Student: The target is a bacterial antibiotic biosynthesis monooxygenase: MLLIIAVIKMKALPEKCLELKQTPLALIEPTRNEKGCLSFDVLRDIEHENCFTLLHQWMSRESLDKYLCSDPFAVLKGTSSLLISPPQIMINTVSESLGLQCWWGRWMK

The starting binder is a nanobody: QVQLQESGGGLVQAGGSLRLSCAVSGISIRLLLVYWYRQAPGKQRELVAIIFTSGDTFYADSAKGRFTISRDNTKNTVYLQMDNLKPEDTAVYYCNAVDEDELYWGQGTQVTVSS

Backbone model:
């Protein structure tokens, strides 16, 4: 079973920042309730207040594909008119997941 | 202090109609994105409809053609008109809202559709 990490980066038109912020926030619970969703987070870039990142994790490619056909995702697609440019989208399959134990030794050196 | 108060739920026969109300106090609904969820027993919560600050709307596939979300700015109230109700529409319906930074949650109103 391979974990899927999806990252969507969006840059709002200055006058549309509120709506771009409100929309993903309204979608947190419906997205987290989709089968196979392990997390869904709405992140704001501290340096650039009109830049938002959606970070979400899925148990499998099948669960991500079902989400892409879902109503919460259809709402996200509708935000395209709020953006300066097309969203930057990355979908990554995780081949290895390392925990704190692996990092702690390297961090402490 | 912002509060959301749902009302209008109840028992209705299949094919009937209900109108849910979400009365908002403490903030103008013109500043809010407002949405309805529902949760049936043993099921996950499901998005039903959204009304954006612009007045634009979105409907889940299960609600399209049967439900209408609207608002009345003079009463500071959002409505969900539910027509042609089916037993599978039986759920607790929640009114929720987002302002600039905060999420607000209602307590829910029960809708029961008998066959």
């Amino acid at each position: 079973m391979l974990l899927i990490i999806a990252v969507i980066k969006m840059k709002a038109l200055p006058e549309k920042c509120l709506e771009l912020k409100q929309t993903p926030l309204a979608l947190i619970e419906p997205t987290r309730n989709e089968k196979g969703c392990l997390s869904f987070d709405v992140l704001r870039d501290i340096e650039h207040e009109n830049c938002f990142t959606l970070l979400h994790q899925w148990m499998s490619r099948e669960s991500l594909d079902k989400y892409l056909c879902s109503d919460p995702f259809a709402v996200l697609k509708g935000t395209s008119s709020l953006l300066i440019s097309p969203p930057q989208i990355m979908i990554n399959t995780v081949s290895e997941s390392l925990g704190l134990q692996c990092w702690w030794g390297r961090w402490m050196k | 202090q912002v509060q959301l108060q749902e009302s209008g739920g109840g028992l209705v026969q299949a094919g009937g109609s209900l109108r849910l109300s979400c009365a908002v106090s403490g903030i103008s609904i013109r500043l809010l994105l407002v949405y309805w969820y529902r949760q049936a027993p043993g099921k996950q919560r499901e998005l039903v409809a959204i009304i954006f600050t612009s007045g634009d709307t979105f409907y889940a596939d299960s609600a399209k053609g049967r439900f209408t979300i609207s608002r009345d700015n003079t009463k500071n109230t959002v409505y969900l008109q539910m027509d042609n109700l089916k037993p599978e529409d039986t759920a607790v319906y929640y009114c929720n809202a987002v302002d600039e930074d905060e999420l607000y949650w209602g307590q829910g109103t029960q809708v029961t559709v008998s066959s």

Where do they meet?

Tutor: On target helices spanning Leu18 to Asn33 and Asp71 to Val75. All structures and binding effects here come from computational prediction, not laboratory measurement. Numbering is sequential, not an antibody scheme, and residues are the binder's unless marked as the target's.

Student: Rate leucine 31 to valine, leucine 33 to alanine, phenylalanine 58 to asparagine and glutamate 100 to methionine together: helps, hurts, or neutral? Leu31 touches target Gln22; Leu33, target Gln22, Thr23 and Ala26; Phe58, target Asp71, Ala74 and Val75; Glu100, target Leu18 and Lys21.

Tutor: Hurts, by prediction. No reliable pose emerges. Lost hydrophobic packing may be responsible, but no change is isolated.

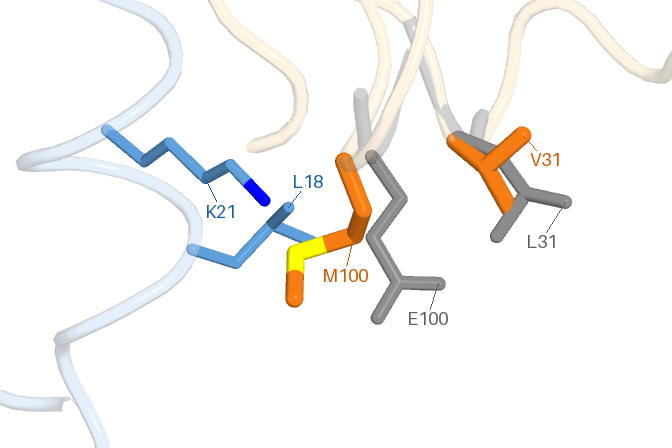
Glutamate 100 to methionine and leucine 31 to valine, overlaid on the earlier pose, with old side chains gray, new ones orange, and target Leu18 and Lys21 blue. Only one of the repeated predictions is pictured each time, with dashes for its possible hydrogen bonds; the text goes by what most predictions agree on, which may be fewer bonds.

Student: Thr53 in CDR2 grazes target Gln22. Sort threonine 53 to isoleucine: stronger binder, weaker binder, or no change?

Tutor: A stronger predicted binder, and the best design so far, on which the next builds. Ile53 rests against target Leu18 and Glu19, probably burying more nonpolar surface, although Leu103 leaves target Leu25.

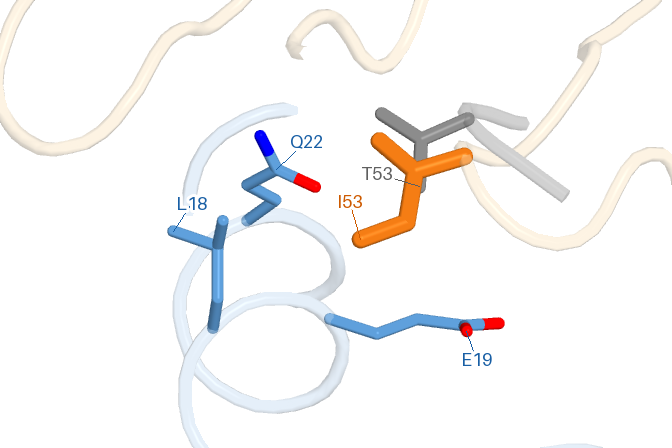
Threonine 53 to isoleucine, beside target Leu18, Glu19 and Gln22.

Student: Judge phenylalanine 58 to tryptophan, at the target's Val75 patch, with glutamate 102 to threonine, which starts without steady contact. Does binding drop?

Tutor: No, predicted binding climbs, and both stay. Trp58 covers target Asp71 and Val75, while Thr102 remains unengaged. The larger ring is the likelier cause, though untested alone. Asp101 loses its salt bridge to target Lys21.

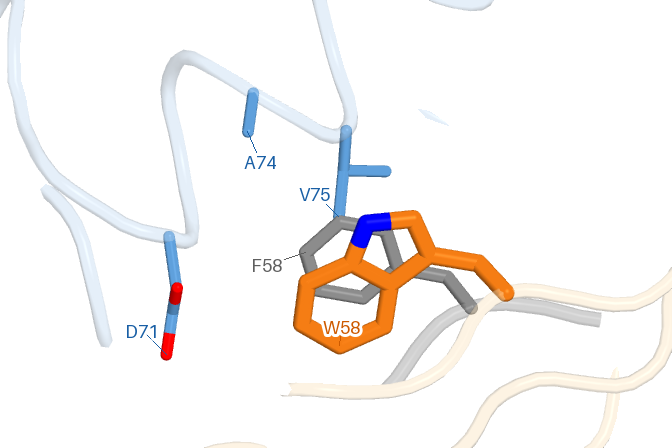
Phenylalanine 58 to tryptophan, beside target Asp71, Ala74 and Val75.

Student: Rate phenylalanine 52 to threonine with valine 98 to proline. Phe52 touches target Glu19 and Thr23; Val98 touches target Gln22, Leu25 and Ala26, with a backbone hydrogen bond to the first.

Tutor: They hurt badly in the prediction, leaving no dependable pose. Proline lacks a backbone NH and threonine is much smaller than phenylalanine; either could matter.

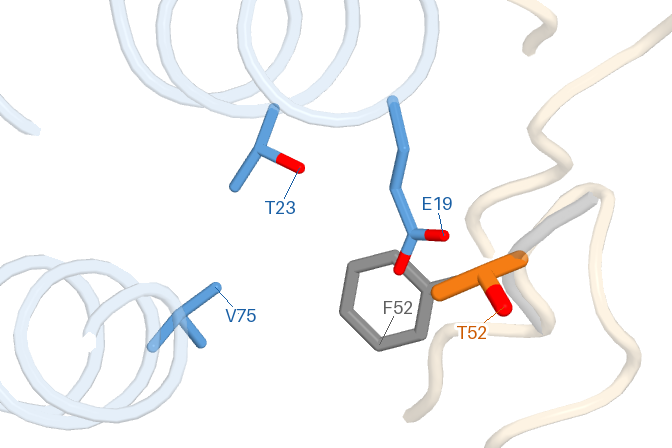
Phenylalanine 52 to threonine, overlaid on the earlier pose near target Glu19, Thr23 and Val75.

Student: Sort leucine 31 to arginine with aspartate 56 to serine. Leu31 has a backbone hydrogen bond to target Gln22; Asp56 has no lasting partner.

Tutor: A stronger predicted binder, so both carry forward. Arg31 keeps that bond and Ser56 stays free, so contacts don't explain the gain.

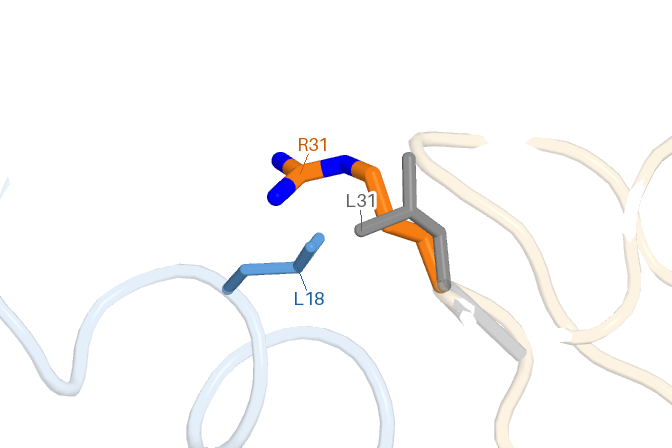
Leucine 31 to arginine, near target Leu18.

Student: Judge leucine 32 to isoleucine with isoleucine 50 to valine. Leu32 brushes target Gln22, and Ile50 presses on target Val75. Does binding drop?

Tutor: Yes, predicted binding drops sharply, and the pose is uncertain. The shorter valine may not reach target Val75, or Ile32 may distort CDR1.

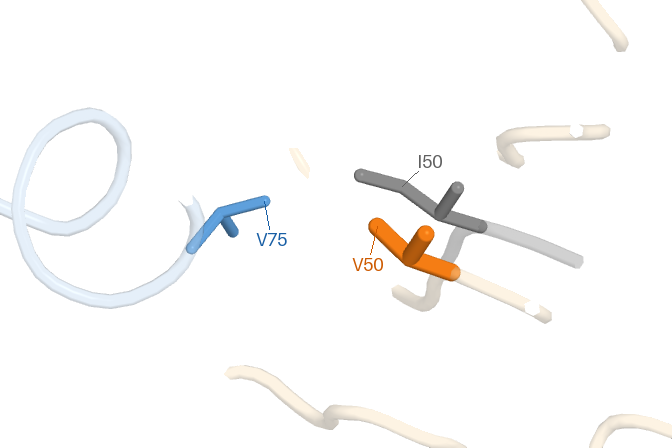
Isoleucine 50 to valine, near target Val75.

Student: Rate leucine 32 to threonine with leucine 33 to aspartate. Both leucines meet target Gln22, Leu32 only lightly.

Tutor: They hurt greatly, as modelled, with no trustworthy pose. Burying a charge where Leu33 meets the helix is probably costly.

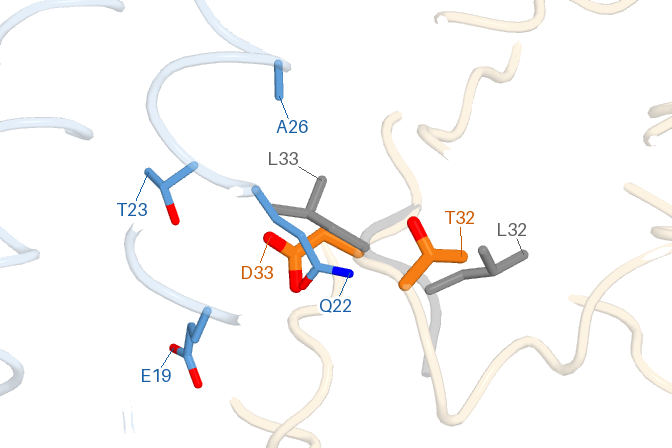
Leucine 33 to aspartate and leucine 32 to threonine, overlaid on the earlier pose near target Gln22, Thr23 and Ala26.

Student: Sort phenylalanine 52 to histidine, replacing the ring against target Glu19 and Thr23.

Tutor: Essentially no change in predicted binding, so it isn't kept. His52 holds only target Glu19, and Asp99 gains a backbone hydrogen bond to target Gln22. A polar ring apparently suffices.

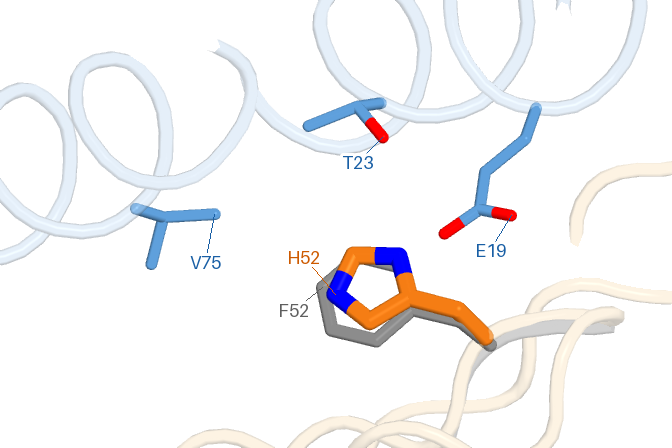
Phenylalanine 52 to histidine, beside target Glu19, Thr23 and Val75.

Student: Judge leucine 33 to threonine with glutamate 100 to aspartate. Leu33 lies against the target helix; Glu100 has a backbone hydrogen bond to target Lys21. Does binding drop?

Tutor: Yes, steeply, in a prediction with no settled pose. Threonine may be too small and polar, though Asp100 could contribute.

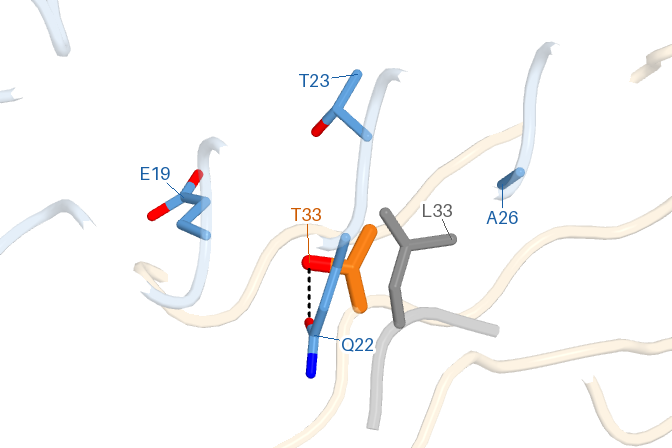
Leucine 33 to threonine, near target Gln22, Thr23 and Ala26.

Student: Rate leucine 33 to tryptophan, tryptophan 58 to phenylalanine, valine 98 to aspartate and aspartate 101 to glycine. Leu33 and Val98 share target Gln22 and Ala26, Trp58 covers target Val75, and Asp101 again pairs with target Lys21.

Tutor: They hurt predicted binding severely. No pose is convincing; crowding at 33 and buried charge at 98 are plausible causes.

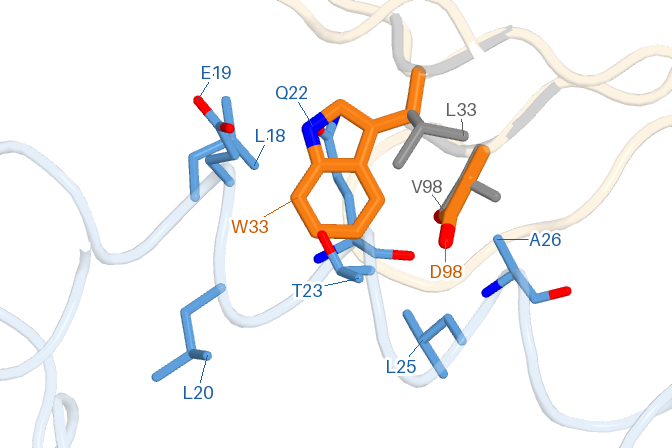
Leucine 33 to tryptophan and valine 98 to aspartate, overlaid on the earlier pose near target Gln22, Leu25 and Ala26.

Student: Sort isoleucine 29 to valine with phenylalanine 52 to histidine. Ile29 lacks steady contact; Phe52 meets target Glu19 and Thr23.

Tutor: No appreciable predicted change, and neither is kept. Contacts shift as with histidine alone, suggesting Val29 adds little.

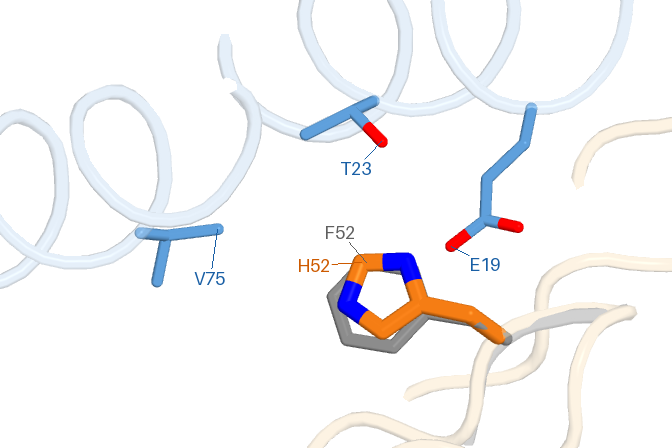
Phenylalanine 52 to histidine, with target Glu19, Thr23 and Val75.

Student: Judge leucine 33 to asparagine with aspartate 101 to glutamate, at the helix contact and the bridge to target Lys21. Does binding drop?

Tutor: Yes, predicted binding drops. The binder's Asn33 hydrogen-bonds to target Glu19, Gln22 and Thr23, but the salt bridge disappears, as do the backbone bonds of Val98 and Glu100. New polar contacts apparently fail to compensate.

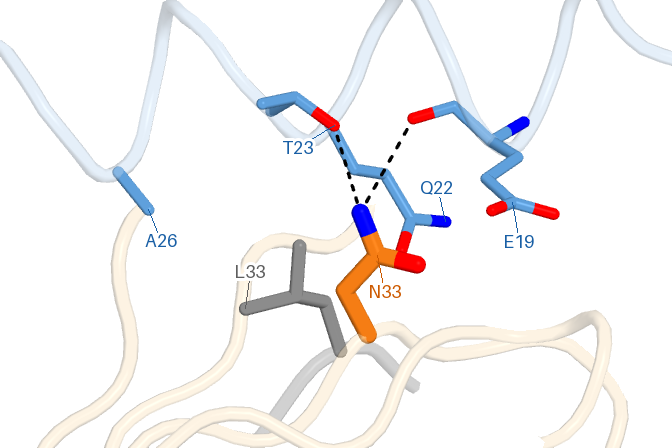
Leucine 33 to asparagine, beside target Glu19, Gln22 and Thr23.

Student: At those same contacts, rate leucine 33 to phenylalanine with aspartate 101 to valine.

Tutor: They hurt heavily, by prediction. Phe33 keeps leucine's partners, while Val101 merely skims target Lys21 and Leu25. The ring may fit poorly; the lost bridge may contribute, though an earlier design improves without it.

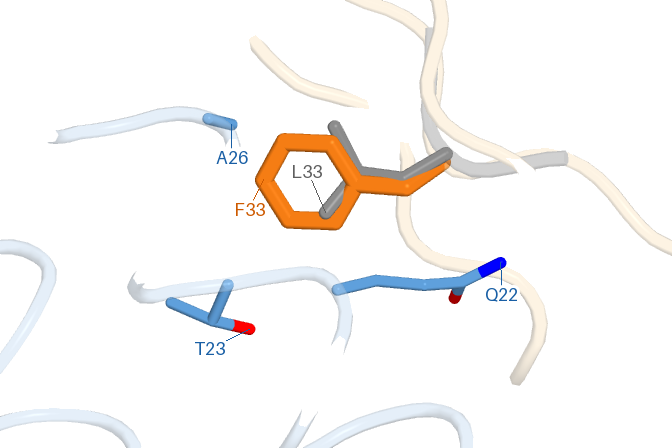
Leucine 33 to phenylalanine, beside target Gln22, Thr23 and Ala26.

Student: Sort leucine 33 to isoleucine with tyrosine 35 to leucine. Both old residues touch target Ala26.

Tutor: A weaker predicted binder. Both retain that contact, but Ile33 misses target Thr23, suggesting that branching matters.

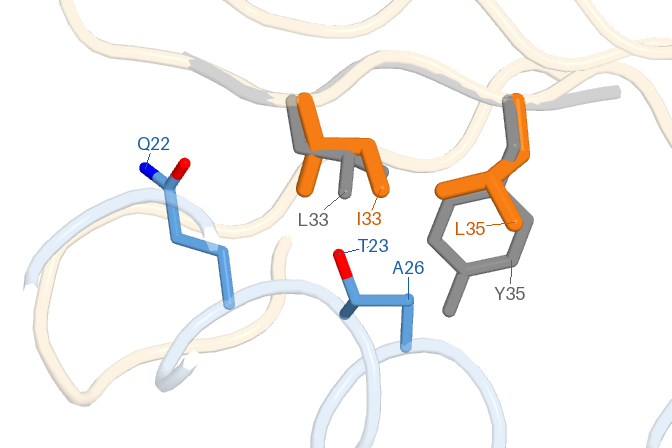
Leucine 33 to isoleucine and tyrosine 35 to leucine, beside target Gln22, Thr23 and Ala26.

Student: Judge isoleucine 29 to valine alone, off the interface. Does binding drop?

Tutor: No, predicted binding holds steady, and the change is set aside. Val29 also lacks a partner, though Asp99 gains its backbone bond to target Gln22.

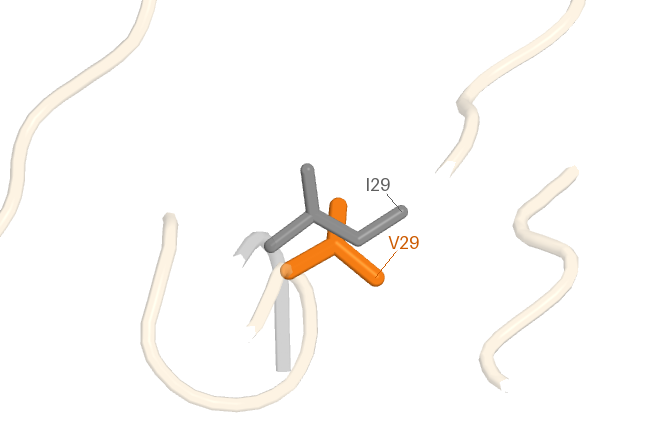
Isoleucine 29 to valine, with no target residue nearby.

Student: Rate leucine 103 to lysine. This CDR3 leucine is back against target Leu25.

Tutor: Neutral, as computed, and not adopted. Lys103 hydrogen-bonds to the backbone of target Leu25, perhaps offsetting the lost packing.

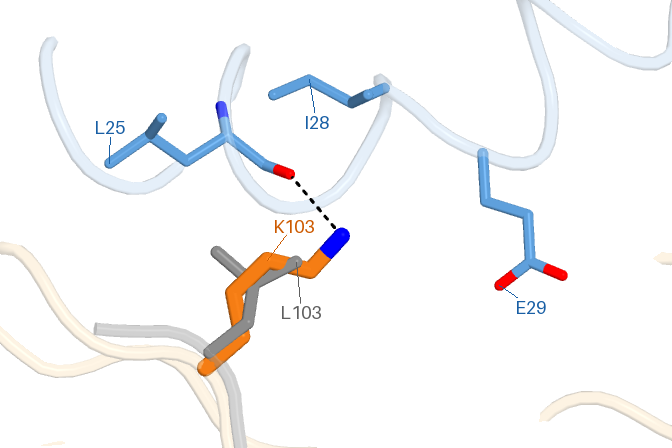
Leucine 103 to lysine, near target Leu25, Ile28 and Glu29.

Student: Sort isoleucine 29 to valine, tyrosine 35 to leucine, phenylalanine 52 to histidine and leucine 103 to valine. Ile29 is free; Tyr35 touches target Ala26; Phe52, target Glu19 and Thr23; Leu103, target Leu25.

Tutor: A stronger predicted binder, and the best design so far. Leu35 keeps target Ala26, His52 keeps target Glu19, and Val103 hardly reaches target Leu25. These contacts don't account for the gain.

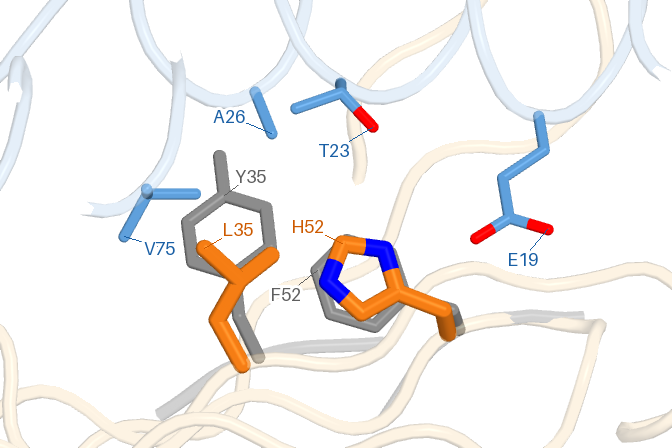
Phenylalanine 52 to histidine and tyrosine 35 to leucine, near target Glu19, Thr23 and Ala26.

Student: Judge arginine 30 to threonine, at a CDR1 position without steady contact. Does binding drop?

Tutor: No, it holds about level in the prediction, probably because Thr30 is equally uninvolved. Arg30 stays.

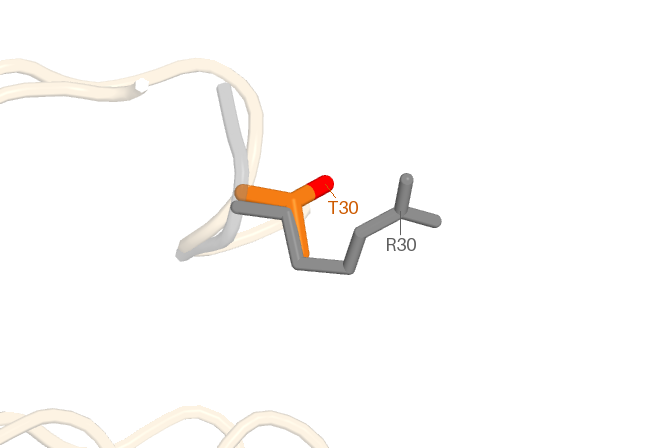
Arginine 30 to threonine, with no target residue nearby.

Student: Which design is best overall?

Tutor: The one with Val29, Arg31, Leu35, His52, Ile53, Ser56, Trp58, Thr102 and Val103. Its interface is confidently modelled, and its predicted binding far exceeds the start's: QVQLQESGGGLVQAGGSLRLSCAVSGISVRRLLVLWYRQAPGKQRELVAIIHISGSTWYADSAKGRFTISRDNTKNTVYLQMDNLKPEDTAVYYCNAVDEDTVYWGQGTQVTVSS

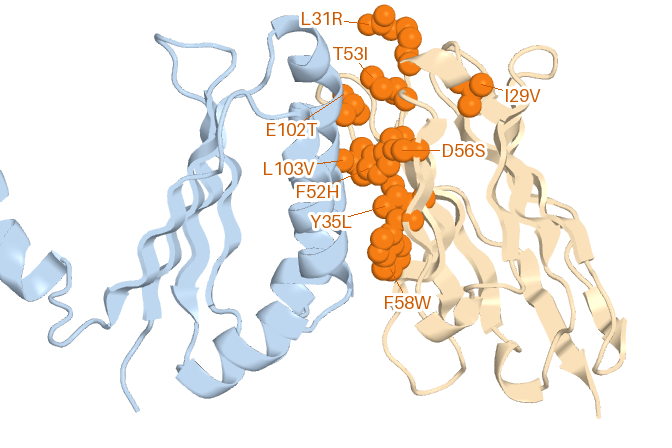
The final complex, target pale blue and binder pale orange, with changed side chains as orange spheres.

Student: What does this target want?

Tutor: The predictions favor compact hydrophobic side chains, Leu33 and Val98, against target Gln22 and Ala26, with backbone hydrogen bonds to target Gln22 and Lys21. They favor nonpolar Ile53 on target Leu18, a ring at 52 beside target Glu19, and bulky Ile50 and Trp58 over target Val75. Framework Arg45 retains its salt bridge to target Glu29.

They disfavor replacing Leu33 or Val98, and disturbing Leu32, Ile50 or Asp101, although each of those warnings comes from designs with several changes.